# Side-chain swaps in a minibinder for an EF-hand protein

The target was an EF-hand domain-containing protein from Chytridiomycetes.

Target sequence: MTIDKAKLLSSYAVFDSHPNGMLSLAEIDKALIHIAPDVAKDKPAIMRAYKASDKHGRQGAKKADGFISKDEFEGFVENLVKYDKIYKMFQGMDKDGDKRVNFTEFEAGRKKLGLTDGNARADFDEIDKNGGGFILFDEFCAYLTQF

Starting binder sequence: MKNFKTSQEMYDYIVEIEEVLRKEMSKKLSDETWFQIHRLLYDFEYAFYDYEYGLLSKKEKKIVFEKQKKLIEQIEKKMKEAKKEIEENEKKNQ

Predicted structure:
Amino acid sequence: MTIDKAKLLSSYAVFDSHPNGMLSLAEIDKALIHIAPDVAKDKPAIMRAYKASDKHGRQGAKKADGFISKDEFEGFVENLVKYDKIYKMFQGMDKDGDKRVNFTEFEAGRKKLGLTDGNARADFDEIDKNGGGFILFDEFCAYLTQF
Amino acid sequence: MKNFKTSQEMYDYIVEIEEVLRKEMSKKLSDETWFQIHRLLYDFEYAFYDYEYGLLSKKEKKIVFEKQKKLIEQIEKKMKEAKKEIEENEKKNQ
């Protein structure tokens, strides 16, 4: 089932257990278990959405402190919806459950992703930047999205 | 001190700590103590993610596993300090 974006946005108070206008990764994990348990299991999507939504810089005192402000919460939810959809597609391709997708799995699942206009080998090789013979979720996201 | 055999066992333990923190402590903590604990939890969650999803070598996994154990010790220490802080504040209100 698709994530209910409106339910997540309206549930801010469930996320913010220490009401200081900042959310931690731990708070997000615990709140998702209660609000959207199907999403709560999708750790790669959560981690990517969290990192993408921490706009106060990656380092330094005034931001990159590993927390999401109240103003960043809507963006986090939007990223979570986007990355969870992609992660579920990735899981559908990862038949062995080893958290990576080889070429055979990629080719078989390709039509569900709308990647039908190119050459499967060429697309795979572009995603598999380290040449390891498989692609990881973060590589797949980078290929499908602009950052 | 608990003897963890797997990274997943450590994660399951941290999930228990996070539940105690959410249900019993979070509204009673100072901002400073809250930030300190959640910084450590953040570091642990990324170490766990590296271990499970990072495609690390056997040597690299061993290093990250020890990092996770060290973080748990730091988290336990901070949780004890936080519980003491809460108790002291509640005594002042009696």
């Amino acid at each position: 089932m698709t994530i209910d974006k409106a339910k997540l946005l309206s549930s801010y108070a469930v996320f913010d257990s220490h009401p200081n206008g900042m959310l931690s990764l731990a708070e997000i994990d615990k709140a998702l278990i209660h609000i959207a348990p199907d999403v709560a299991k999708d750790k790669p999507a959560i981690m990517r959405a969290y990192k993408a939504s921490d706009k106060h810089g990656r380092q330094g005192a005034k931001k990159a402190d590993g927390f999401i402000s109240k103003d960043e919460f809507e963006g986090f939810v939007e990223n979570l919806v986007k990355y969870d959809k992609i992660y579920k597609m990735f899981q559908g391709m990862d038949k062995d459950g080893d958290k990576r997708v080889n070429f055979t799995e990629f080719e078989a699942g390709r039509k569900k992703l709308g990647l039908t206009d190119g050459n499967a080998r060429a697309d795979f090789d572009e995603i598999d930047k380290n040449g390891g013979g498989f692609i990881l979720f973060d590589e797949f996201c980078a290929y499908l999205t602009q950052f | 001190m608990k003897n963890f055999k797997t990274s997943q066992e450590m994660y399951d333990y941290i999930v228990e700590i996070e539940e105690v923190l959410r249900k019993e402590m979070s509204k009673k903590l100072s901002d400073e103590t809250w930030f300190q604990i959640h910084r450590l939890l953040y570091d642990f969650e990324y170490a766990f993610y590296d271990y499970e999803y990072g495609l690390l070598s056997k040597k690299e996994k061993k290093i990250v596993f020890e990092k996770q154990k060290k973080l748990i010790e730091q988290i336990e220490k901070k949780m004890k300090e936080a519980k003491k802080e809460i108790e002291e504040n509640e005594k002042k209100n009696q």

All structures and binding outcomes here were predicted from computer models of the complex, not measured.

1. Swapping binder arginine 39 to asparagine and glutamate 45 to tyrosine gave a far poorer predicted binder than the start. Arg39 had hydrogen-bonded to the backbone of target Asp65, and Glu45 had formed a salt bridge with target Lys43. The variant could not be placed reliably, so its contacts offered no explanation. The starting design remained the incumbent.

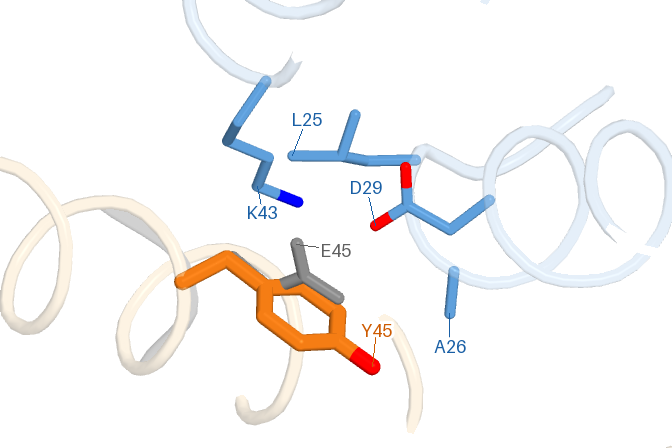
Glutamate 45 to tyrosine, overlaid on the earlier pose, with the old side chain gray, the new one orange and target Leu25, Ala26, Asp29 and Lys43 blue. These views use one predicted model apiece and draw its polar contacts as dashes; only those that persist from model to model count as bonds in the text.

2. The next design combined tyrosine 42 to asparagine, glutamate 45 to tyrosine and phenylalanine 48 to tryptophan. Predicted affinity was higher. Asn42 hydrogen-bonded to target Tyr50 and the backbone of Leu25 and Gly66, while Trp48 reached target Lys43. Tyr45 gave up the salt bridge but lay against target Leu25, Ala26 and Asp29, replacing a likely repulsion from Asp29 with a hydrogen bond. Any of these could have contributed, and all three swaps were carried forward.

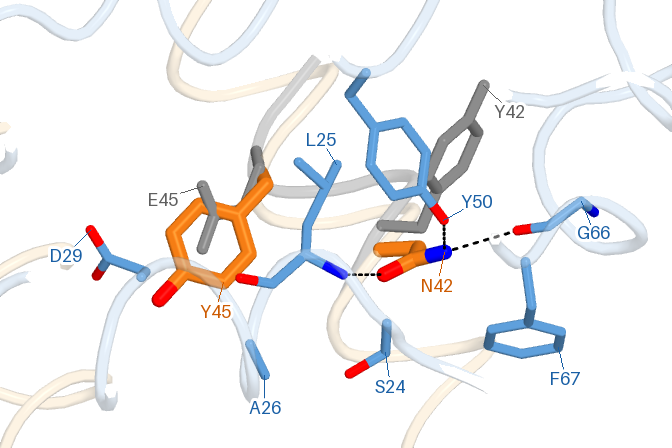
Tyrosine 42 to asparagine and glutamate 45 to tyrosine, with target Leu25, Ala26, Asp29, Tyr50 and Gly66.

3. Changing glutamate 18 to lysine and tyrosine 53 to isoleucine was expected to reduce affinity sharply. Lys18 still touched target Ala26 but left target Lys30, perhaps repelled by its like charge. The shorter Ile53 retained target Lys43 and Pro44 but no longer reached Lys99. Either loss could have mattered, and neither swap was kept.

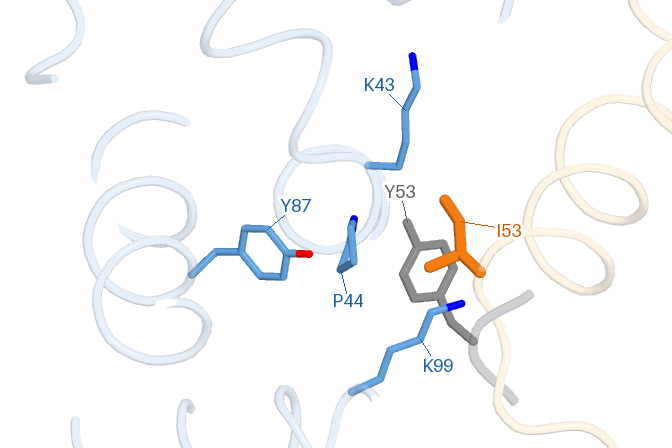
Tyrosine 53 to isoleucine, with target Lys43, Pro44, Tyr87 and Lys99.

4. Swapping glycine 54 to leucine left predicted affinity about the same. This binder loop position had made no steady contact, and leucine only grazed target Leu136, probably burying little surface. A salt bridge from binder Arg39 to target Asp65 also disappeared. The incumbent stood.

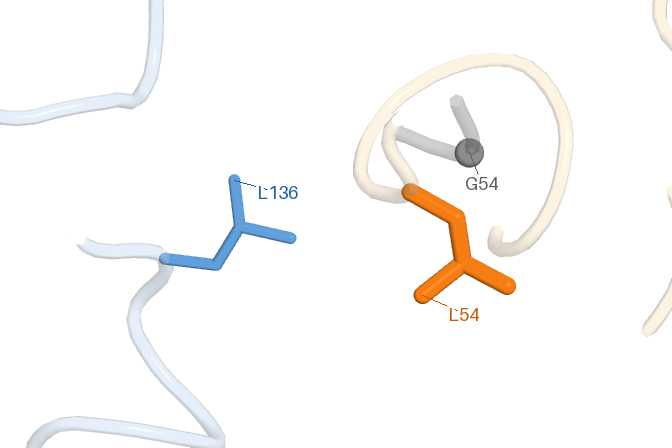
Glycine 54 to leucine, beside target Leu136.

5. A swap of phenylalanine 35 to isoleucine was expected neither to help nor to hurt. Ile35 preserved the contact with target Phe67 and added Met22, while binder Arg39 again lost its salt bridge. This hydrophobic patch apparently did not require a ring at position 35. The incumbent kept phenylalanine.

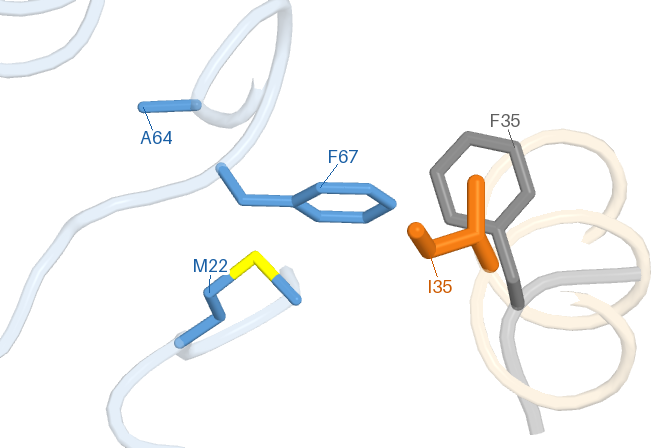
Phenylalanine 35 to isoleucine, with target Met22, Ala64 and Phe67.

6. With leucine 55 changed to proline, the design was predicted to bind more tightly. Both residues rested against target Leu136, but nearby binder Glu52 gained a backbone hydrogen bond to target Lys99. Proline restricts backbone motion and may have settled the loop in a favorable shape. The gain came despite loss of the binder Arg39 salt bridge, and this design became the incumbent.

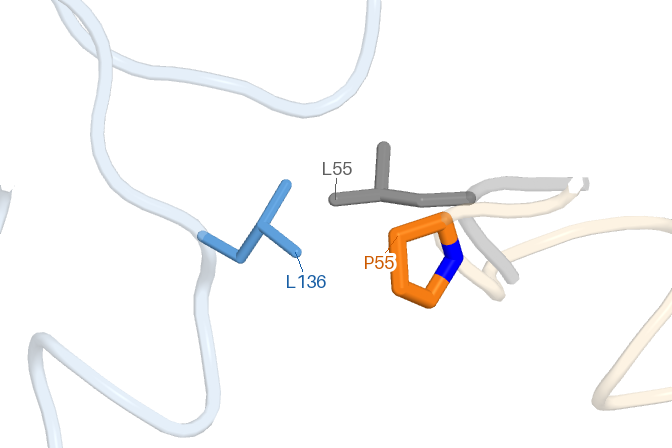
Leucine 55 to proline, beside target Leu136.

7. Changing tyrosine 49 to lysine made a poorer predicted binder. Lys49 still touched target Pro44 and Met47 and added a salt bridge to Asp138, but binder Arg22 and Ser26 lost contacts elsewhere. A broad ring probably covered the nonpolar proline and methionine better than a flexible, charged chain. The swap was dropped.

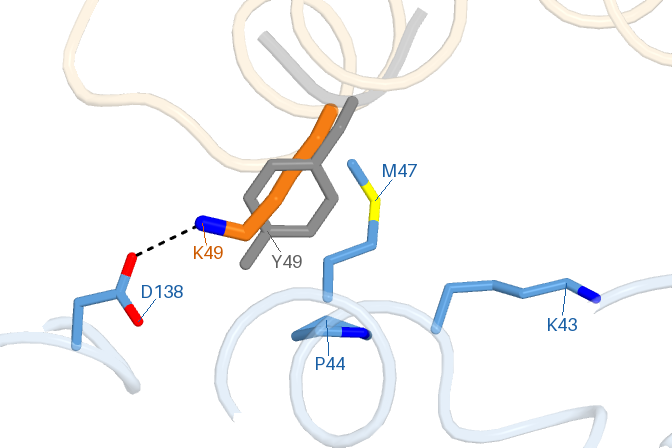
Tyrosine 49 to lysine, with target Lys43, Pro44, Met47 and Asp138.

8. Phenylalanine 35 to leucine, arginine 39 to methionine and asparagine 42 to lysine came together, and predicted affinity was much lower. Leu35 and Met39 stayed against target Phe67, although the bond to the target Asp65 backbone vanished. Lys42 merely touched target Gly66, losing the hydrogen bonds of Asn42. That loss was a plausible cause, though not an isolated one. The incumbent was unchanged.

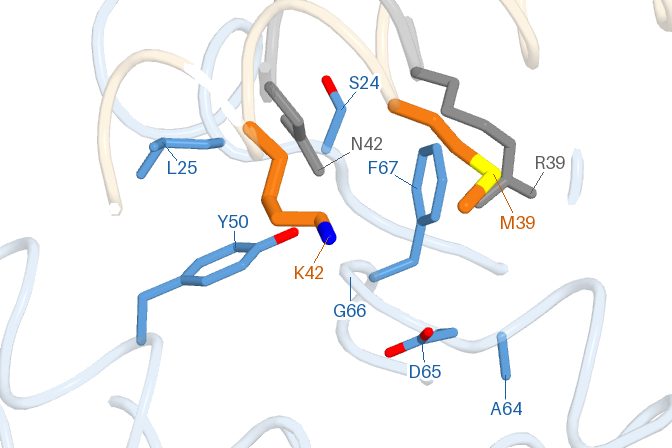
Asparagine 42 to lysine and arginine 39 to methionine, with target Leu25, Tyr50, Asp65, Gly66 and Phe67.

9. Swapping tyrosine 11 to tryptophan, tyrosine 45 to asparagine and glutamate 52 to aspartate produced a comparable predicted binder. Trp11 lost the hydrogen bonds to target Asp29 and Lys43, and Asp52 touched target Lys99 without the former salt bridge. Asn45 covered less of the target but hydrogen-bonded to its Lys43, while binder Tyr49 bonded to target Asp138. Gains and losses may have balanced, and none of the swaps was adopted.

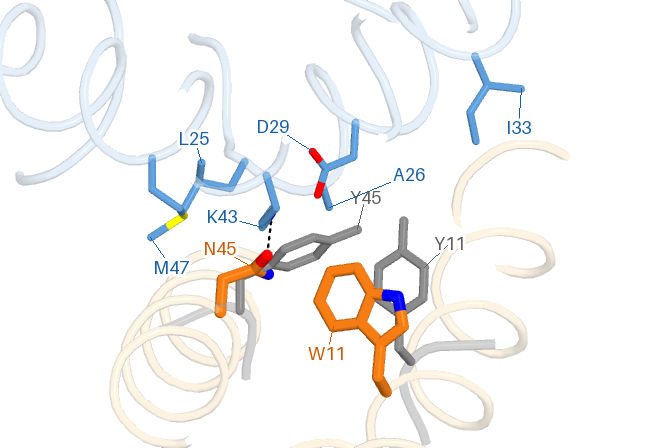
Tyrosine 45 to asparagine and tyrosine 11 to tryptophan, with target Leu25, Ala26, Asp29 and Lys43.

10. Together, arginine 22 to leucine and tyrosine 45 to phenylalanine were expected to enhance affinity. Leu22 stayed against target Lys30 while giving up Val14 and His34. Phe45 covered target Leu25, Ala26 and Asp29 as tyrosine had, suggesting that the hydroxyl bond to Asp29 was dispensable. Binder Glu18 also met target Asp29, and binder Tyr49 bonded to target Asp138. Neither swap could be credited alone, and both entered the incumbent.

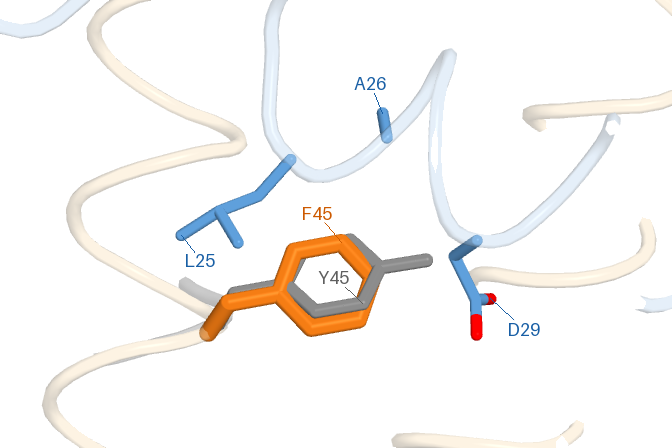
Tyrosine 45 to phenylalanine, with target Leu25, Ala26 and Asp29.

11. After swaps of glutamate 19 to aspartate, arginine 39 to glutamine and phenylalanine 45 to histidine, predicted affinity hardly moved. Asp19 preserved the salt bridge to target Lys30, while Gln39 only brushed target Asp65 and Phe67. His45 touched target Leu25 and Met47 and hydrogen-bonded to Lys43, possibly offsetting the bonds that binder Tyr11 lost. The incumbent was retained.

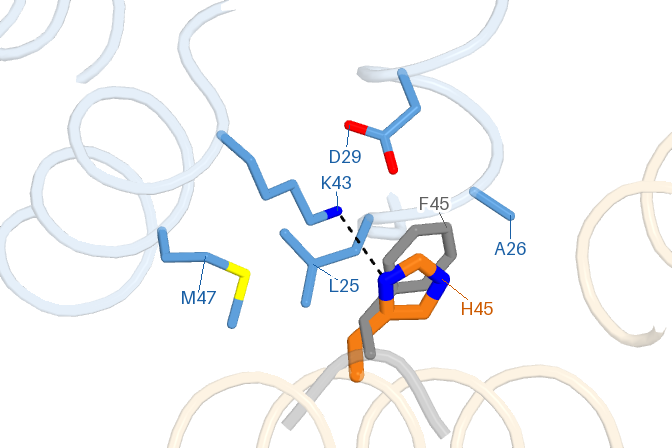
Phenylalanine 45 to histidine, with target Leu25, Asp29, Lys43 and Met47.

12. A design carrying tyrosine 11 to arginine, lysine 27 to asparagine and tyrosine 46 to valine was predicted to bind far more weakly. Neither Arg11 nor Asn27 made steady contact, whereas Tyr11 had held target Asp29 and Lys43. Val46 kept target Leu25 and met Tyr50 but lost Met47 and Lys51. The binder shifted on the target, perhaps because both supporting rings were gone. These swaps were discarded.

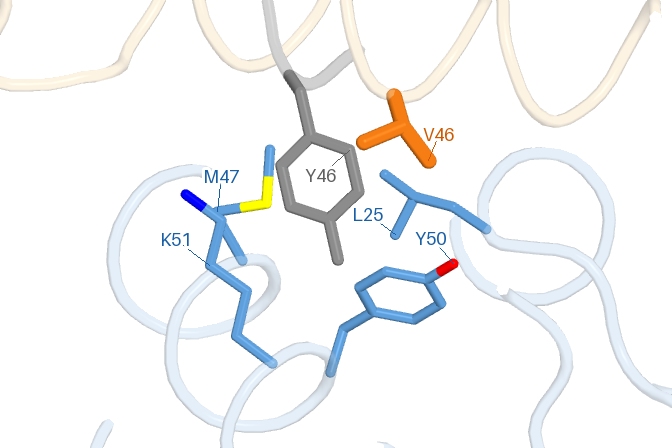
Tyrosine 46 to valine, with target Leu25, Met47, Tyr50 and Lys51.

13. The combination of valine 15 to tyrosine, lysine 27 to asparagine and serine 30 to threonine was expected to hurt. Tyr15 touched target Ile33 as valine had, Asn27 made a backbone-to-backbone bond with target His18, and Thr30 lost a faint contact there. Binder Glu18, Leu22 and Ser26 lost contacts, so the bulkier Tyr15 may have disturbed their helix. The incumbent held.

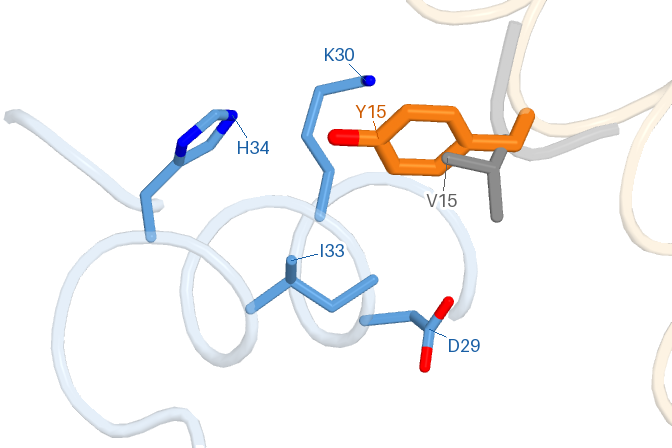
Valine 15 to tyrosine, with target Asp29, Lys30, Ile33 and His34.

14. Changing leucine 29 to isoleucine made no appreciable difference to predicted affinity. Both side chains only skimmed target His18, so their branching probably mattered little. A new hydrogen bond from binder Lys27 to the target Ser17 backbone brought no evident benefit, and Leu29 stayed.

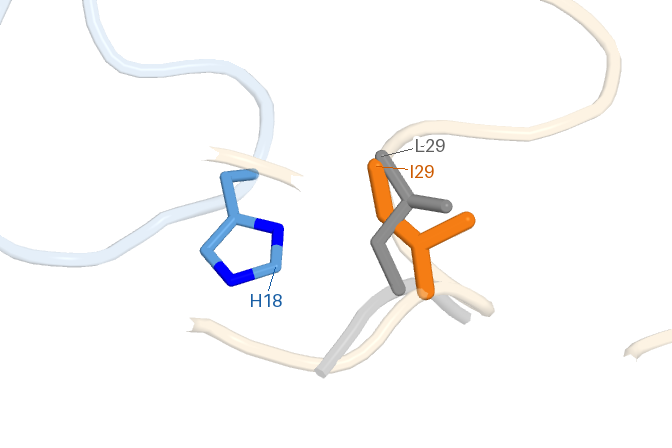
Leucine 29 to isoleucine, beside target His18.

15. When tyrosine 53 was changed to phenylalanine, predicted affinity was lower. Both rings lay against target Pro44 and Lys99, so the contacts did not explain the decline. The hydroxyl was the only chemical difference, which suggested a role for it even without an identified bonding partner. Tyr53 was retained.

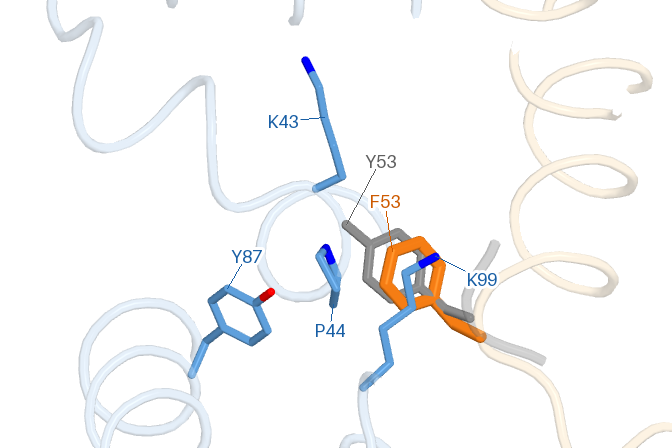
Tyrosine 53 to phenylalanine, with target Lys43, Pro44, Tyr87 and Lys99.

16. Pairing serine 26 to alanine with phenylalanine 35 to tyrosine gave a design predicted to bind about as tightly as the incumbent. Ala26 lost the serine's side-chain hydrogen bonds but still touched target Ser17 and kept its backbone bond to target His18. Tyr35 maintained the contact with target Phe67. The surviving interactions apparently sufficed, but neither swap was carried forward.

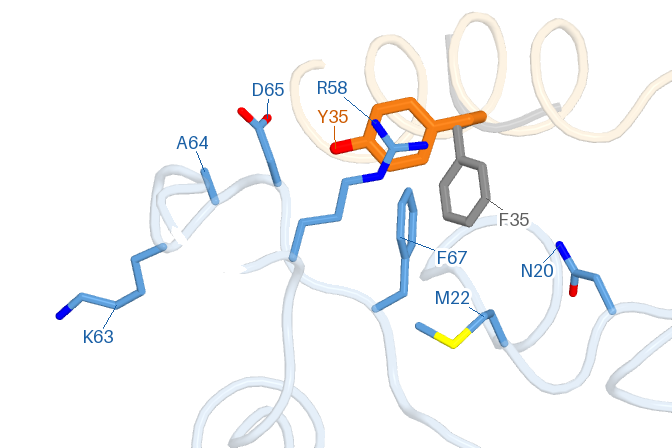
Phenylalanine 35 to tyrosine, with target Asn20, Met22, Lys63, Asp65 and Phe67.

17. Pairing tyrosine 11 to phenylalanine with phenylalanine 35 to tyrosine was expected to reduce affinity greatly. Tyr35 still met target Phe67 and had been tolerated in design 16, so suspicion fell on Phe11. It touched target Lys43 but lost the hydrogen bonds to that residue and Asp29, while binder Glu18 and Glu19 lost contacts with target Lys30. Designs 9 and 11 had tolerated losing the Tyr11 bonds, perhaps because a polar residue 45 bonded to target Lys43 instead. The incumbent stayed.

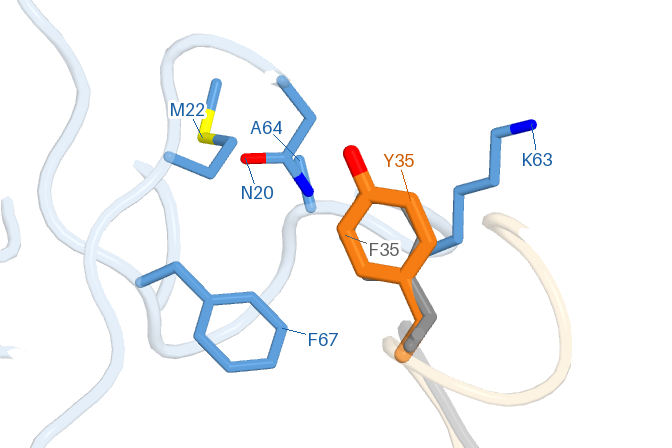
Phenylalanine 35 to tyrosine, with target Asn20, Met22, Lys63, Ala64 and Phe67.

The best overall was design 10, a far better predicted binder than the start, with a confidently modeled interface. It differed from the start by Leu22, Asn42, Phe45, Trp48 and Pro55.

Final binder sequence: MKNFKTSQEMYDYIVEIEEVLLKEMSKKLSDETWFQIHRLLNDFFYAWYDYEYGPLSKKEKKIVFEKQKKLIEQIEKKMKEAKKEIEENEKKNQ

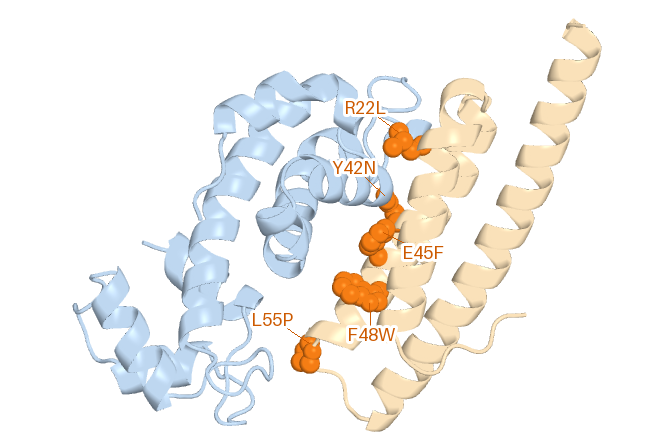
The final complex, with the target pale blue, the binder pale orange and side chains that differ from the start as orange spheres.

Against this target, the predictions favored an aromatic-rich second helix with a small polar residue at its center. Binder Asn42 bonded to target Tyr50 and the backbone of Leu25 and Gly66. Around it, Phe45 covered target Leu25 and Ala26, Tyr46 reached target Met47 and Lys51, and Trp48 lay against target Lys43, although these positions changed only alongside others. Single swaps gave firmer support for tyrosine at 49 and 53, beside target Pro44, and for proline at 55, beside target Leu136. Binder Trp34 and His38 met target Ser24 and Phe67 but were never varied.

On the first helix, the predictions favored Tyr11 bonded to target Asp29 and Lys43, especially when residue 45 was nonpolar. They also leaned toward a compact Val15 by target Ile33 and Leu22 by target Lys30. Binder positions 26, 29, 35 and 54 accepted some change without predicted gain. The clearest swaps to avoid were lysine at 49 and phenylalanine at 53. Combined swaps also cast doubt on phenylalanine or arginine at 11, lysine at 18 or 42, valine at 46 and isoleucine at 53.